Sequential side-chain swaps in an antibody Fv directed at a DUF6455 domain-containing protein

The target is a DUF6455 domain-containing protein from Paracoccaceae; the sequence used may be one domain of the full protein. The site is largely helical, with an aromatic and greasy centre, charged residues around it and a short loop at one edge. The binder is an antibody Fv, made of a heavy-chain variable domain (HC) and a light-chain variable domain (LC). Residues are numbered sequentially along each chain, not by an antibody scheme.

Target sequence: MTCHPPKPLGDATTHYWLVQDMARAAGVDLAAEVESGNLTTENWSNMVQRCRGCAWERDGGCSRWMAAQETDDPIDVPSLCENVETFAKLRMPAAE

Starting Fv, HC then LC: VH: QVQLQQSGPDVVRPGVSVKISCKGSGYTFSLTDIHWVKQSHAKSLEWIGVIATVLGIIKYNQKFKGKAAITVDKSSSTAYLELARLTSEDSAIYYCASSQSRFVLDYWGQGTSVTVSS VL: DIVLTQSPATLSVTPGDSVSLSCRASQTVYRYLHWYQQKSHESPRLLIKYAKRLESGIPSRFSGSGSGTDFTLSINSVETEDFGMYFCQQSFDYTVTFGAGTKLELK

At the centre of the site lie target Y16, W17 and W44, bordered by T13, T41 and S45. Target A31, V34 and E35 form one flank, D21 and R24 another, and A67, Q69 and D72 the loop edge. In the starting model, HC V54, L55 and I57 cover the aromatic centre, while HC D33 hydrogen-bonds to target W17 and rests on it. HC F103 also lies against W17, and HC R102 forms a salt bridge with target D21. On the light chain, Y30 and Y32 touch target A67, R53 pairs with D72, and Y94 reaches T14, W17, L18 and D21.

Every structure and every ranking here is a model's computed view of the interface; nothing has been measured in a laboratory. Each round applies one or more swaps to the reference, the best-ranked design so far. Swaps carry forward only when the new design ranks better.

Round 1 combines HC L55F + HC I57L. The pair ranks better than the start and becomes the reference. Residue 55 moves from touching target Y16, T41 and W44 as leucine to touching Y16, W44 and S45 as phenylalanine. Residue 57 keeps T13 and Y16 but gives up W17. HC D33 gains a hydrogen bond to Y16, while HC Q100 and S101 lose their contacts with R24. A plausible reason for the gain is that an aromatic ring at 55 suits the aromatic pair Y16 and W44, though the two swaps are not separated.

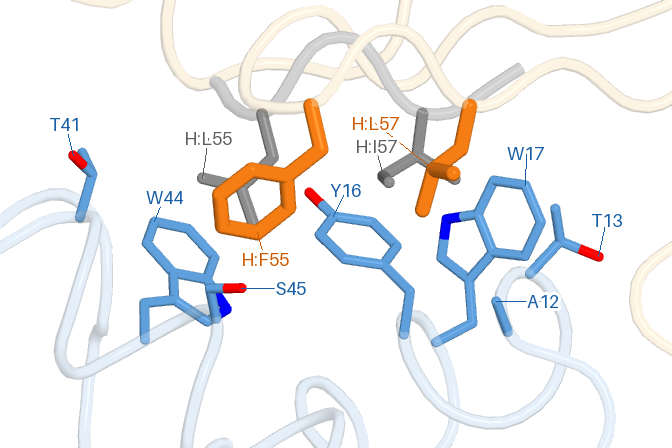
HC L55F + HC I57L beside target A12, T13, Y16, W17, T41, W44 and S45, with the old side chains in gray, the new ones in orange and the target's residues in blue. Each close-up shows one of several predicted models, with close polar atoms joined by dashes; the text counts only contacts that most of the models share.

Round 2 tests HC D33K + LC Y50D. Predicted affinity falls sharply, and the reference stands. In the reference, HC D33 hydrogen-bonds to target Y16 and W17; K33 still lies against both but makes neither hydrogen bond. LC Y50 only grazes R24, and D50 has no lasting contact at all. The likeliest reading is that replacing an acid with a base at 33 removes polar bonds that the longer side chain does not restore.

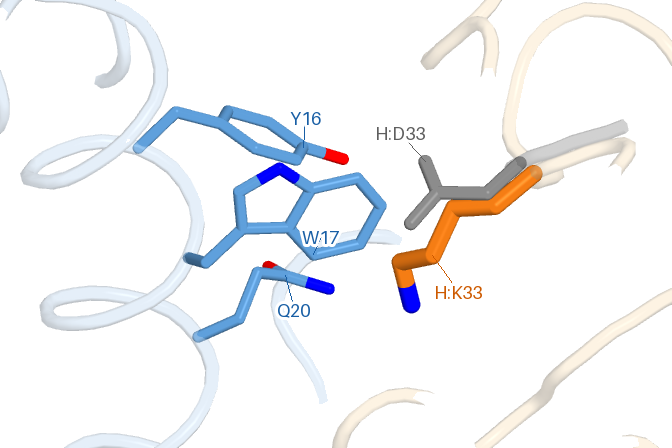
HC D33K beside target Y16, W17 and Q20.

Round 3 brings together HC L57R + HC F103Y + LC Y32F + LC Y50A. The combination is expected to be a far weaker binder and is dropped. HC L57 sits on target T13 and Y16, whereas R57 touches only A12. HC Y103 keeps the contact with W17 that F103 had, while LC F32 loses Y32's hold on A67 and LC A50 touches nothing steadily. A charged side chain probably fits poorly where leucine was resting on the tyrosine, but four simultaneous swaps leave the blame shared.

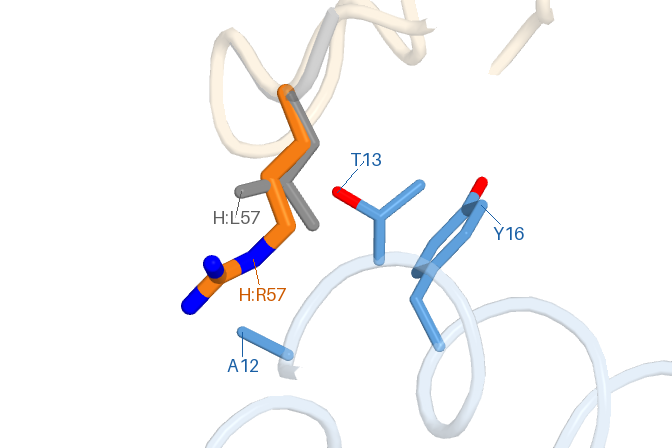
HC L57R beside target A12, T13 and Y16.

Round 4 takes HC Y27F + HC L31I + LC R31Q + LC Y32M. Predicted affinity is essentially unchanged, so the reference stays. HC residue 27 has no steady target contact in either form. HC I31 keeps target A31, V34 and E35, LC Q31 keeps the hydrogen bond to the backbone of Q69, and LC M32 keeps A67. The replacements preserve what the originals were doing, which fits the flat result.

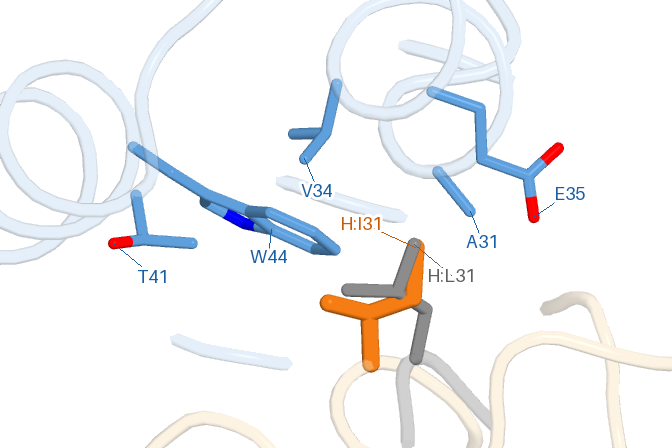
HC L31I beside target A31, V34, E35, T41 and W44.

Round 5 pairs HC L31I + HC F55L. The design is predicted to bind more weakly, and the reference is kept. HC I31 holds target A31 and E35 but not V34; HC L55 holds Y16 and S45 but loses W44. The hydrogen bond from HC D33 to Y16 also disappears. Since L31I was part of a neutral set in round 4, the smaller, non-aromatic side chain at 55 is the more likely cause, though not a proven one.

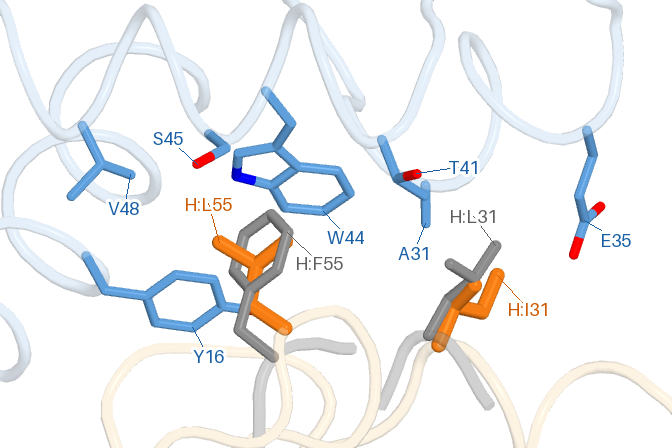
HC F55L + HC L31I beside target Y16, A31, E35, T41, W44, S45 and V48.

Round 6 introduces HC A52W + HC L57Q. It ranks far worse, and neither swap is carried on. HC A52 rests on target Y16; W52 reaches A12, T13, Y16 and V48 and adds a hydrogen bond to Y16. Meanwhile Q57 retains only a slight touch on A12, HC V50 and K59 lose W17, and HC V54 loses Y16. One inference is that the large tryptophan crowds its neighbours out of place, so its own new contacts do not pay for theirs.

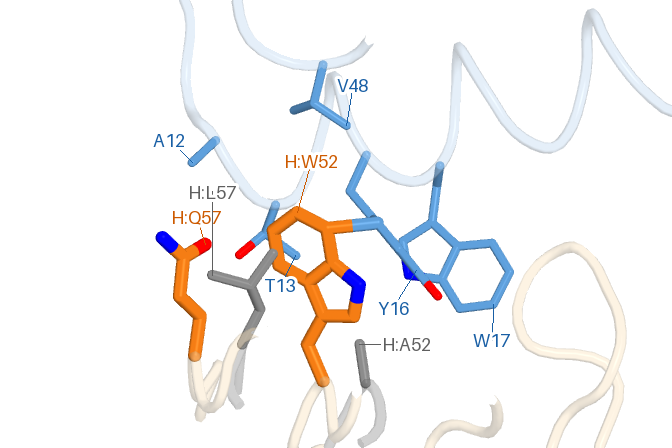
HC A52W + HC L57Q beside target A12, T13, Y16, W17 and V48.

Round 7 applies HC V54E + HC F55L + HC L57G + LC Y94F. The set is predicted to bind much more weakly, leaving the reference in place. HC V54 leaves target Y16 and W44 and, as glutamate, touches T41. HC L55 loses W44, and HC G57 offers only a trace of contact with T13. LC F94 gains L18 but forfeits the hydrogen bond that Y94 makes to D21. Much of the greasy cover over the aromatic centre is lost, probably at a cost, but the round cannot say which swap matters most.

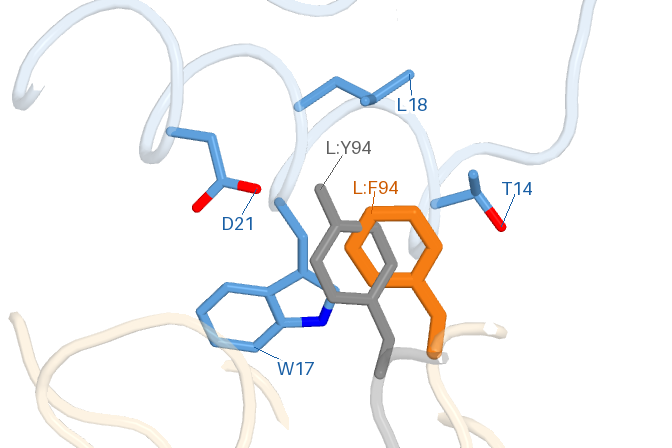
LC Y94F beside target T14, W17, L18 and D21.

Round 8 carries HC V54E + HC F55L + HC R102M + LC Y94G. Again the predicted affinity drops by a large margin, and the reference remains. HC E54 again sits on target T41 instead of Y16 and W44, and HC L55 keeps only Y16. HC M102 touches W17 and D21 but cannot form R102's salt bridge with D21, and LC G94 has no side chain with which to replace the contacts of Y94. LC R31 gains contact with E70, evidently too little to compensate. The individual shares stay unresolved.

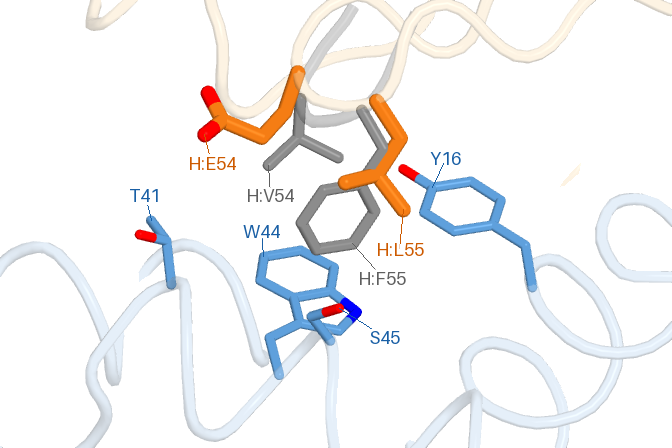
HC F55L + HC V54E beside target Y16, T41, W44 and S45.

Round 9 joins HC A52Y + HC L57V + HC R102I + LC R53F. This design ranks far below the reference and is not retained. The model does not settle on a trustworthy placement for it, so its new contacts cannot be read. What is known is what the old side chains do: HC A52 and L57 lie on target Y16, HC R102 pairs with D21, and LC R53 pairs with D72. Neither isoleucine nor phenylalanine can form a salt bridge, which may contribute, but the contacts cannot settle the matter.

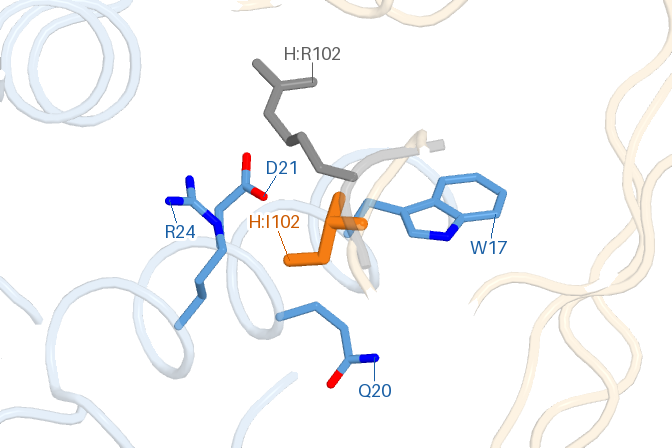
HC R102I beside target W17, Q20, D21 and R24, with the variant laid onto the earlier design's pose.

Round 10 makes LC R31K + LC Y50D. The outcome is a near tie, and the reference is unchanged. LC K31 retains the hydrogen bond to the backbone of target Q69, while LC D50 loses Y50's faint touch on R24. HC S101 now contacts R24, but HC D33 loses its hydrogen bond to Y16. Keeping a positive side chain at LC 31 probably preserves its role. Because Y50D is tolerated here, D33K looks like the more probable culprit in round 2.

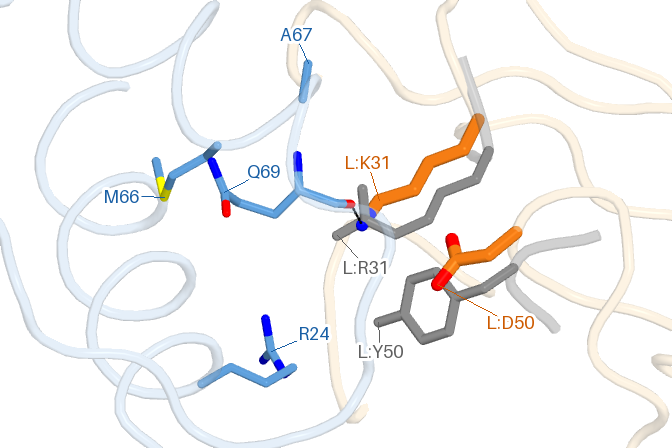
LC R31K + LC Y50D beside target R24, M66, A67 and Q69.

Round 11 assembles HC L31F + LC Y30W + LC Y32F + LC Y94R. No clear change in predicted affinity results, and the reference holds. HC F31 keeps target A31, V34 and E35 and adds W44; LC W30 adds A68 to A67; LC F32 keeps A67. LC R94 gives up T14 and W17 but forms a salt bridge with D21 and a hydrogen bond to S63. A positive charge facing an acid is a reasonable substitute for the tyrosine's hydrogen bond, which may be why the exchange comes out even.

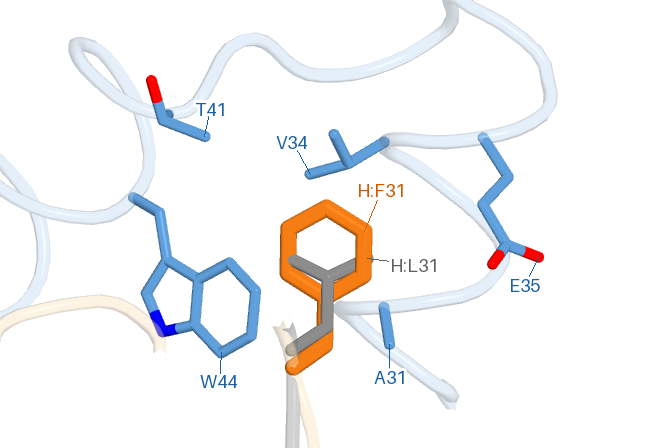
HC L31F beside target A31, V34, E35, T41 and W44.

Round 12 consists of HC Y27Q + LC R53K. The two designs rank about level, and the reference continues. HC residue 27 lacks steady target contact before and after. LC R53 has a salt bridge with target D72, yet K53 makes no steady contact despite keeping the positive charge. That this loss leaves the ranking flat suggests the pairing at the loop edge contributes little to the prediction.

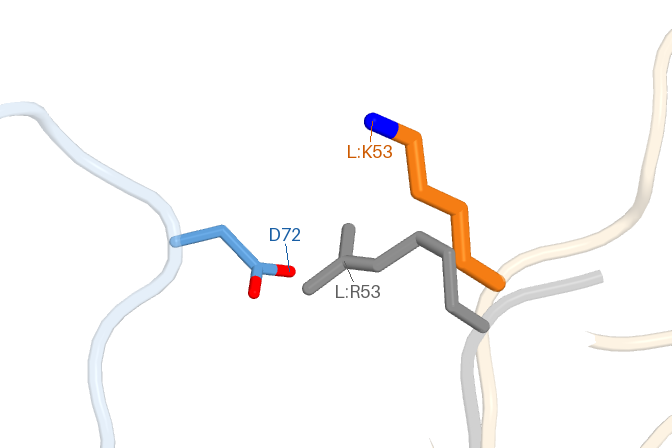
LC R53K beside target D72.

Round 13 sets HC L57Q + HC F103Y. The design ranks worse, so neither swap is adopted. HC Q57 still lies on target T13 and Y16, and HC Y103 keeps W17 while adding a hydrogen bond to it. The only listed loss is HC K59's contact with W17. The contacts therefore explain the drop poorly; a polar amide in a greasy spot at 57 is one possible reason.

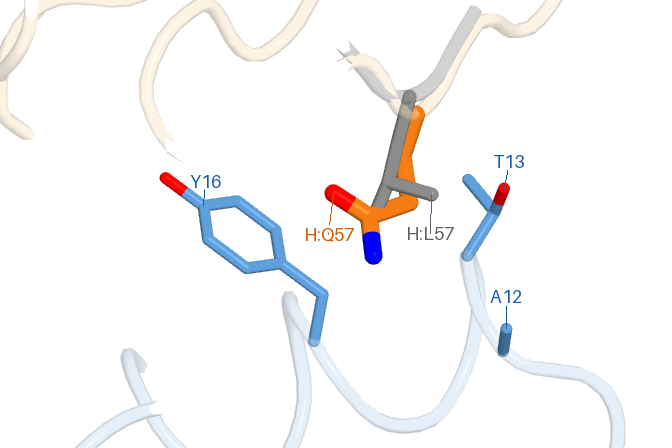
HC L57Q beside target A12, T13 and Y16.

Round 14 unites HC T28S + HC S101D + LC R53T + LC V96A. Predicted affinity rises, and all four swaps pass into the new reference. HC S28 hydrogen-bonds to target E35, which T28 merely brushes, and HC D101 forms a salt bridge with R24, where S101 had only a slight touch. LC Y50 also gains a hydrogen bond to R24. LC T53 gives up the salt bridge with D72, and LC residue 96 touches nothing steadily in either form. An acid facing R24 is chemically sensible, but this round does not show which swap earns the gain.

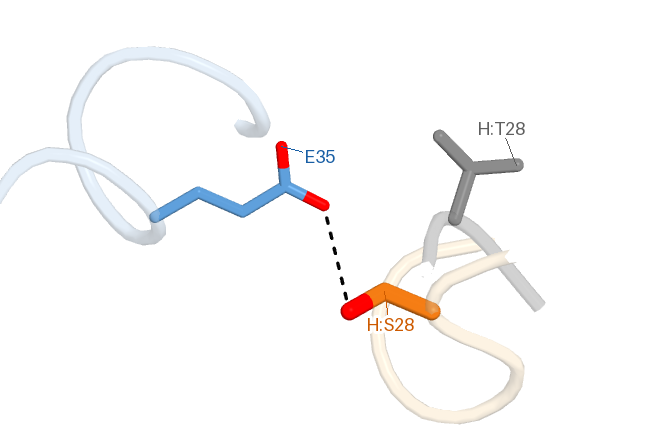
HC T28S beside target E35.

Round 15 changes HC L57I + HC D101S. The result is much the same as the reference, which stays. HC I57 keeps target T13 and Y16, exchanging A12 for W17. HC S101 loses the salt bridge and only skims R24, while HC R102 no longer sits near that like-charged residue. Isoleucine is as greasy as leucine, so a neutral result at 57 is unsurprising. The flat ranking also casts doubt on how much the D101 salt bridge added in round 14.

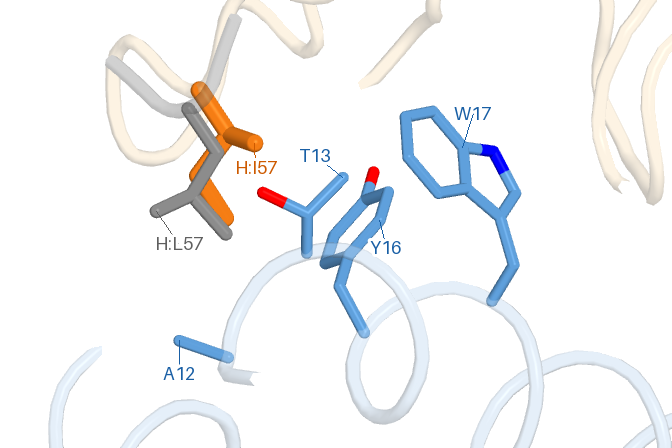
HC L57I beside target A12, T13, Y16 and W17.

Round 16 tries HC F55N + LC Y32F. It is expected to be a weaker binder, and the reference is retained. HC F55 covers target Y16, W44 and S45, whereas N55 keeps only Y16. LC F32 still touches A67, as it did in the neutral round 11. The small polar side chain at 55 is thus the likelier source of the loss, since it cannot offer an aromatic surface to W44.

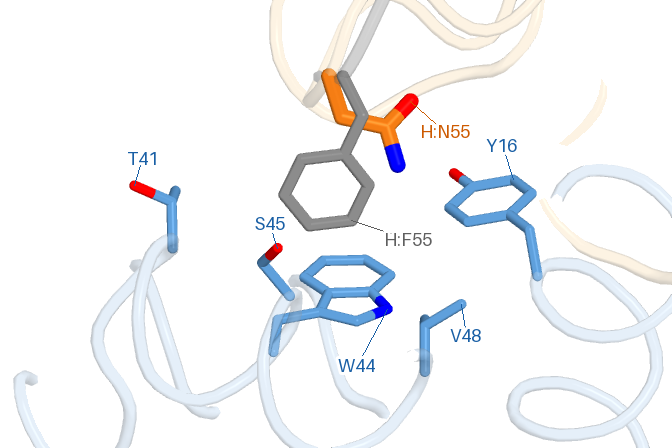
HC F55N beside target Y16, T41, W44, S45 and V48.

Round 17 places HC S28D + HC F103D + LC Y30F + LC Y94F. Predicted affinity falls heavily, and none of the four is kept. HC D28 replaces a hydrogen bond to target E35 with a like charge close by. HC D103 loses W17 and sits near the acidic D21; it pairs with R24, but D101 loses its own pairing there. LC F30 keeps A67, while LC F94 loses the hydrogen bond to D21 and gains L18. Repulsion between acids is a likely contributor, without being assignable to one swap.

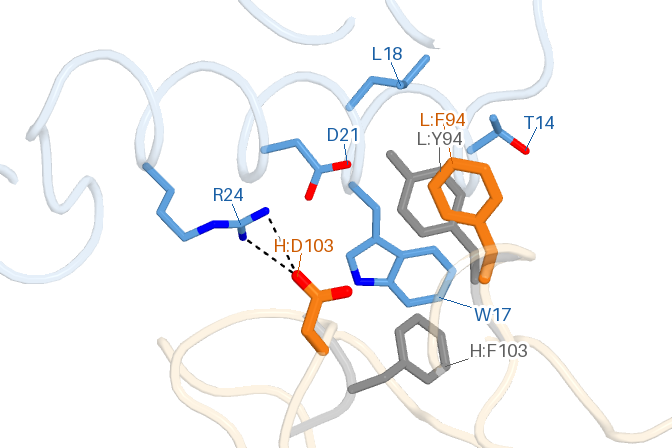
LC Y94F + HC F103D beside target T14, W17, L18, D21 and R24.

The best design overall is therefore the one reached in round 14. It differs from the start by HC T28S, L55F, I57L and S101D, and by LC R53T and V96A. It ranks better than the start, and its interface is modelled with confidence.

Final Fv, HC then LC: VH: QVQLQQSGPDVVRPGVSVKISCKGSGYSFSLTDIHWVKQSHAKSLEWIGVIATVFGLIKYNQKFKGKAAITVDKSSSTAYLELARLTSEDSAIYYCASSQDRFVLDYWGQGTSVTVSS VL: DIVLTQSPATLSVTPGDSVSLSCRASQTVYRYLHWYQQKSHESPRLLIKYAKTLESGIPSRFSGSGSGTDFTLSINSVETEDFGMYFCQQSFDYTATFGAGTKLELK

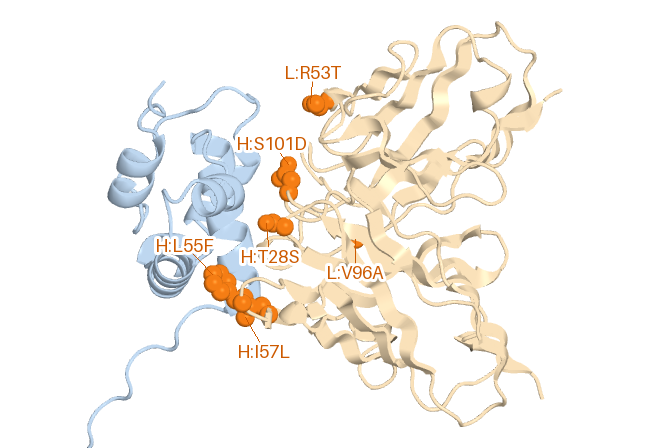
The whole final complex, target pale blue and binder pale orange, with the side chains that differ from the start shown as orange spheres.

Taken together, the predictions favor a binder that covers target Y16, W17 and W44 with greasy and aromatic side chains from the heavy chain. HC 55 is the clearest case: phenylalanine is favored, and every set that returns it to leucine or changes it to asparagine ranks lower. HC 57 wants a greasy side chain, with leucine and isoleucine both acceptable; sets with arginine, glutamine, glycine or valine there all fare worse, always with other swaps present. HC 54 appears best left as valine, and HC 52 as small alanine, though their replacements were never tested alone.

Polar roles matter around that centre. Aspartate at HC 33, bonded to Y16 and W17, looks important, and lysine is a poor substitute. Phenylalanine at HC 103 and arginine at HC 102, facing W17 and D21, are best kept, again with some doubt because their swaps came in groups. LC 94 should offer D21 a partner: tyrosine serves, and arginine is tolerated.

Other positions are forgiving. HC 31 accepts leucine, isoleucine or phenylalanine against the A31, V34 and E35 flank. LC 31 accepts arginine, lysine or glutamine, and LC 32 can be tyrosine, phenylalanine or methionine. The salt bridge from LC 53 to D72 seems dispensable. Serine at HC 28 and aspartate at HC 101 belong to the best design, but their separate value is unproven. The predictions advise against charge or small polar groups over the aromatic centre, large rings at HC 52, and added acids close to E35 or D21.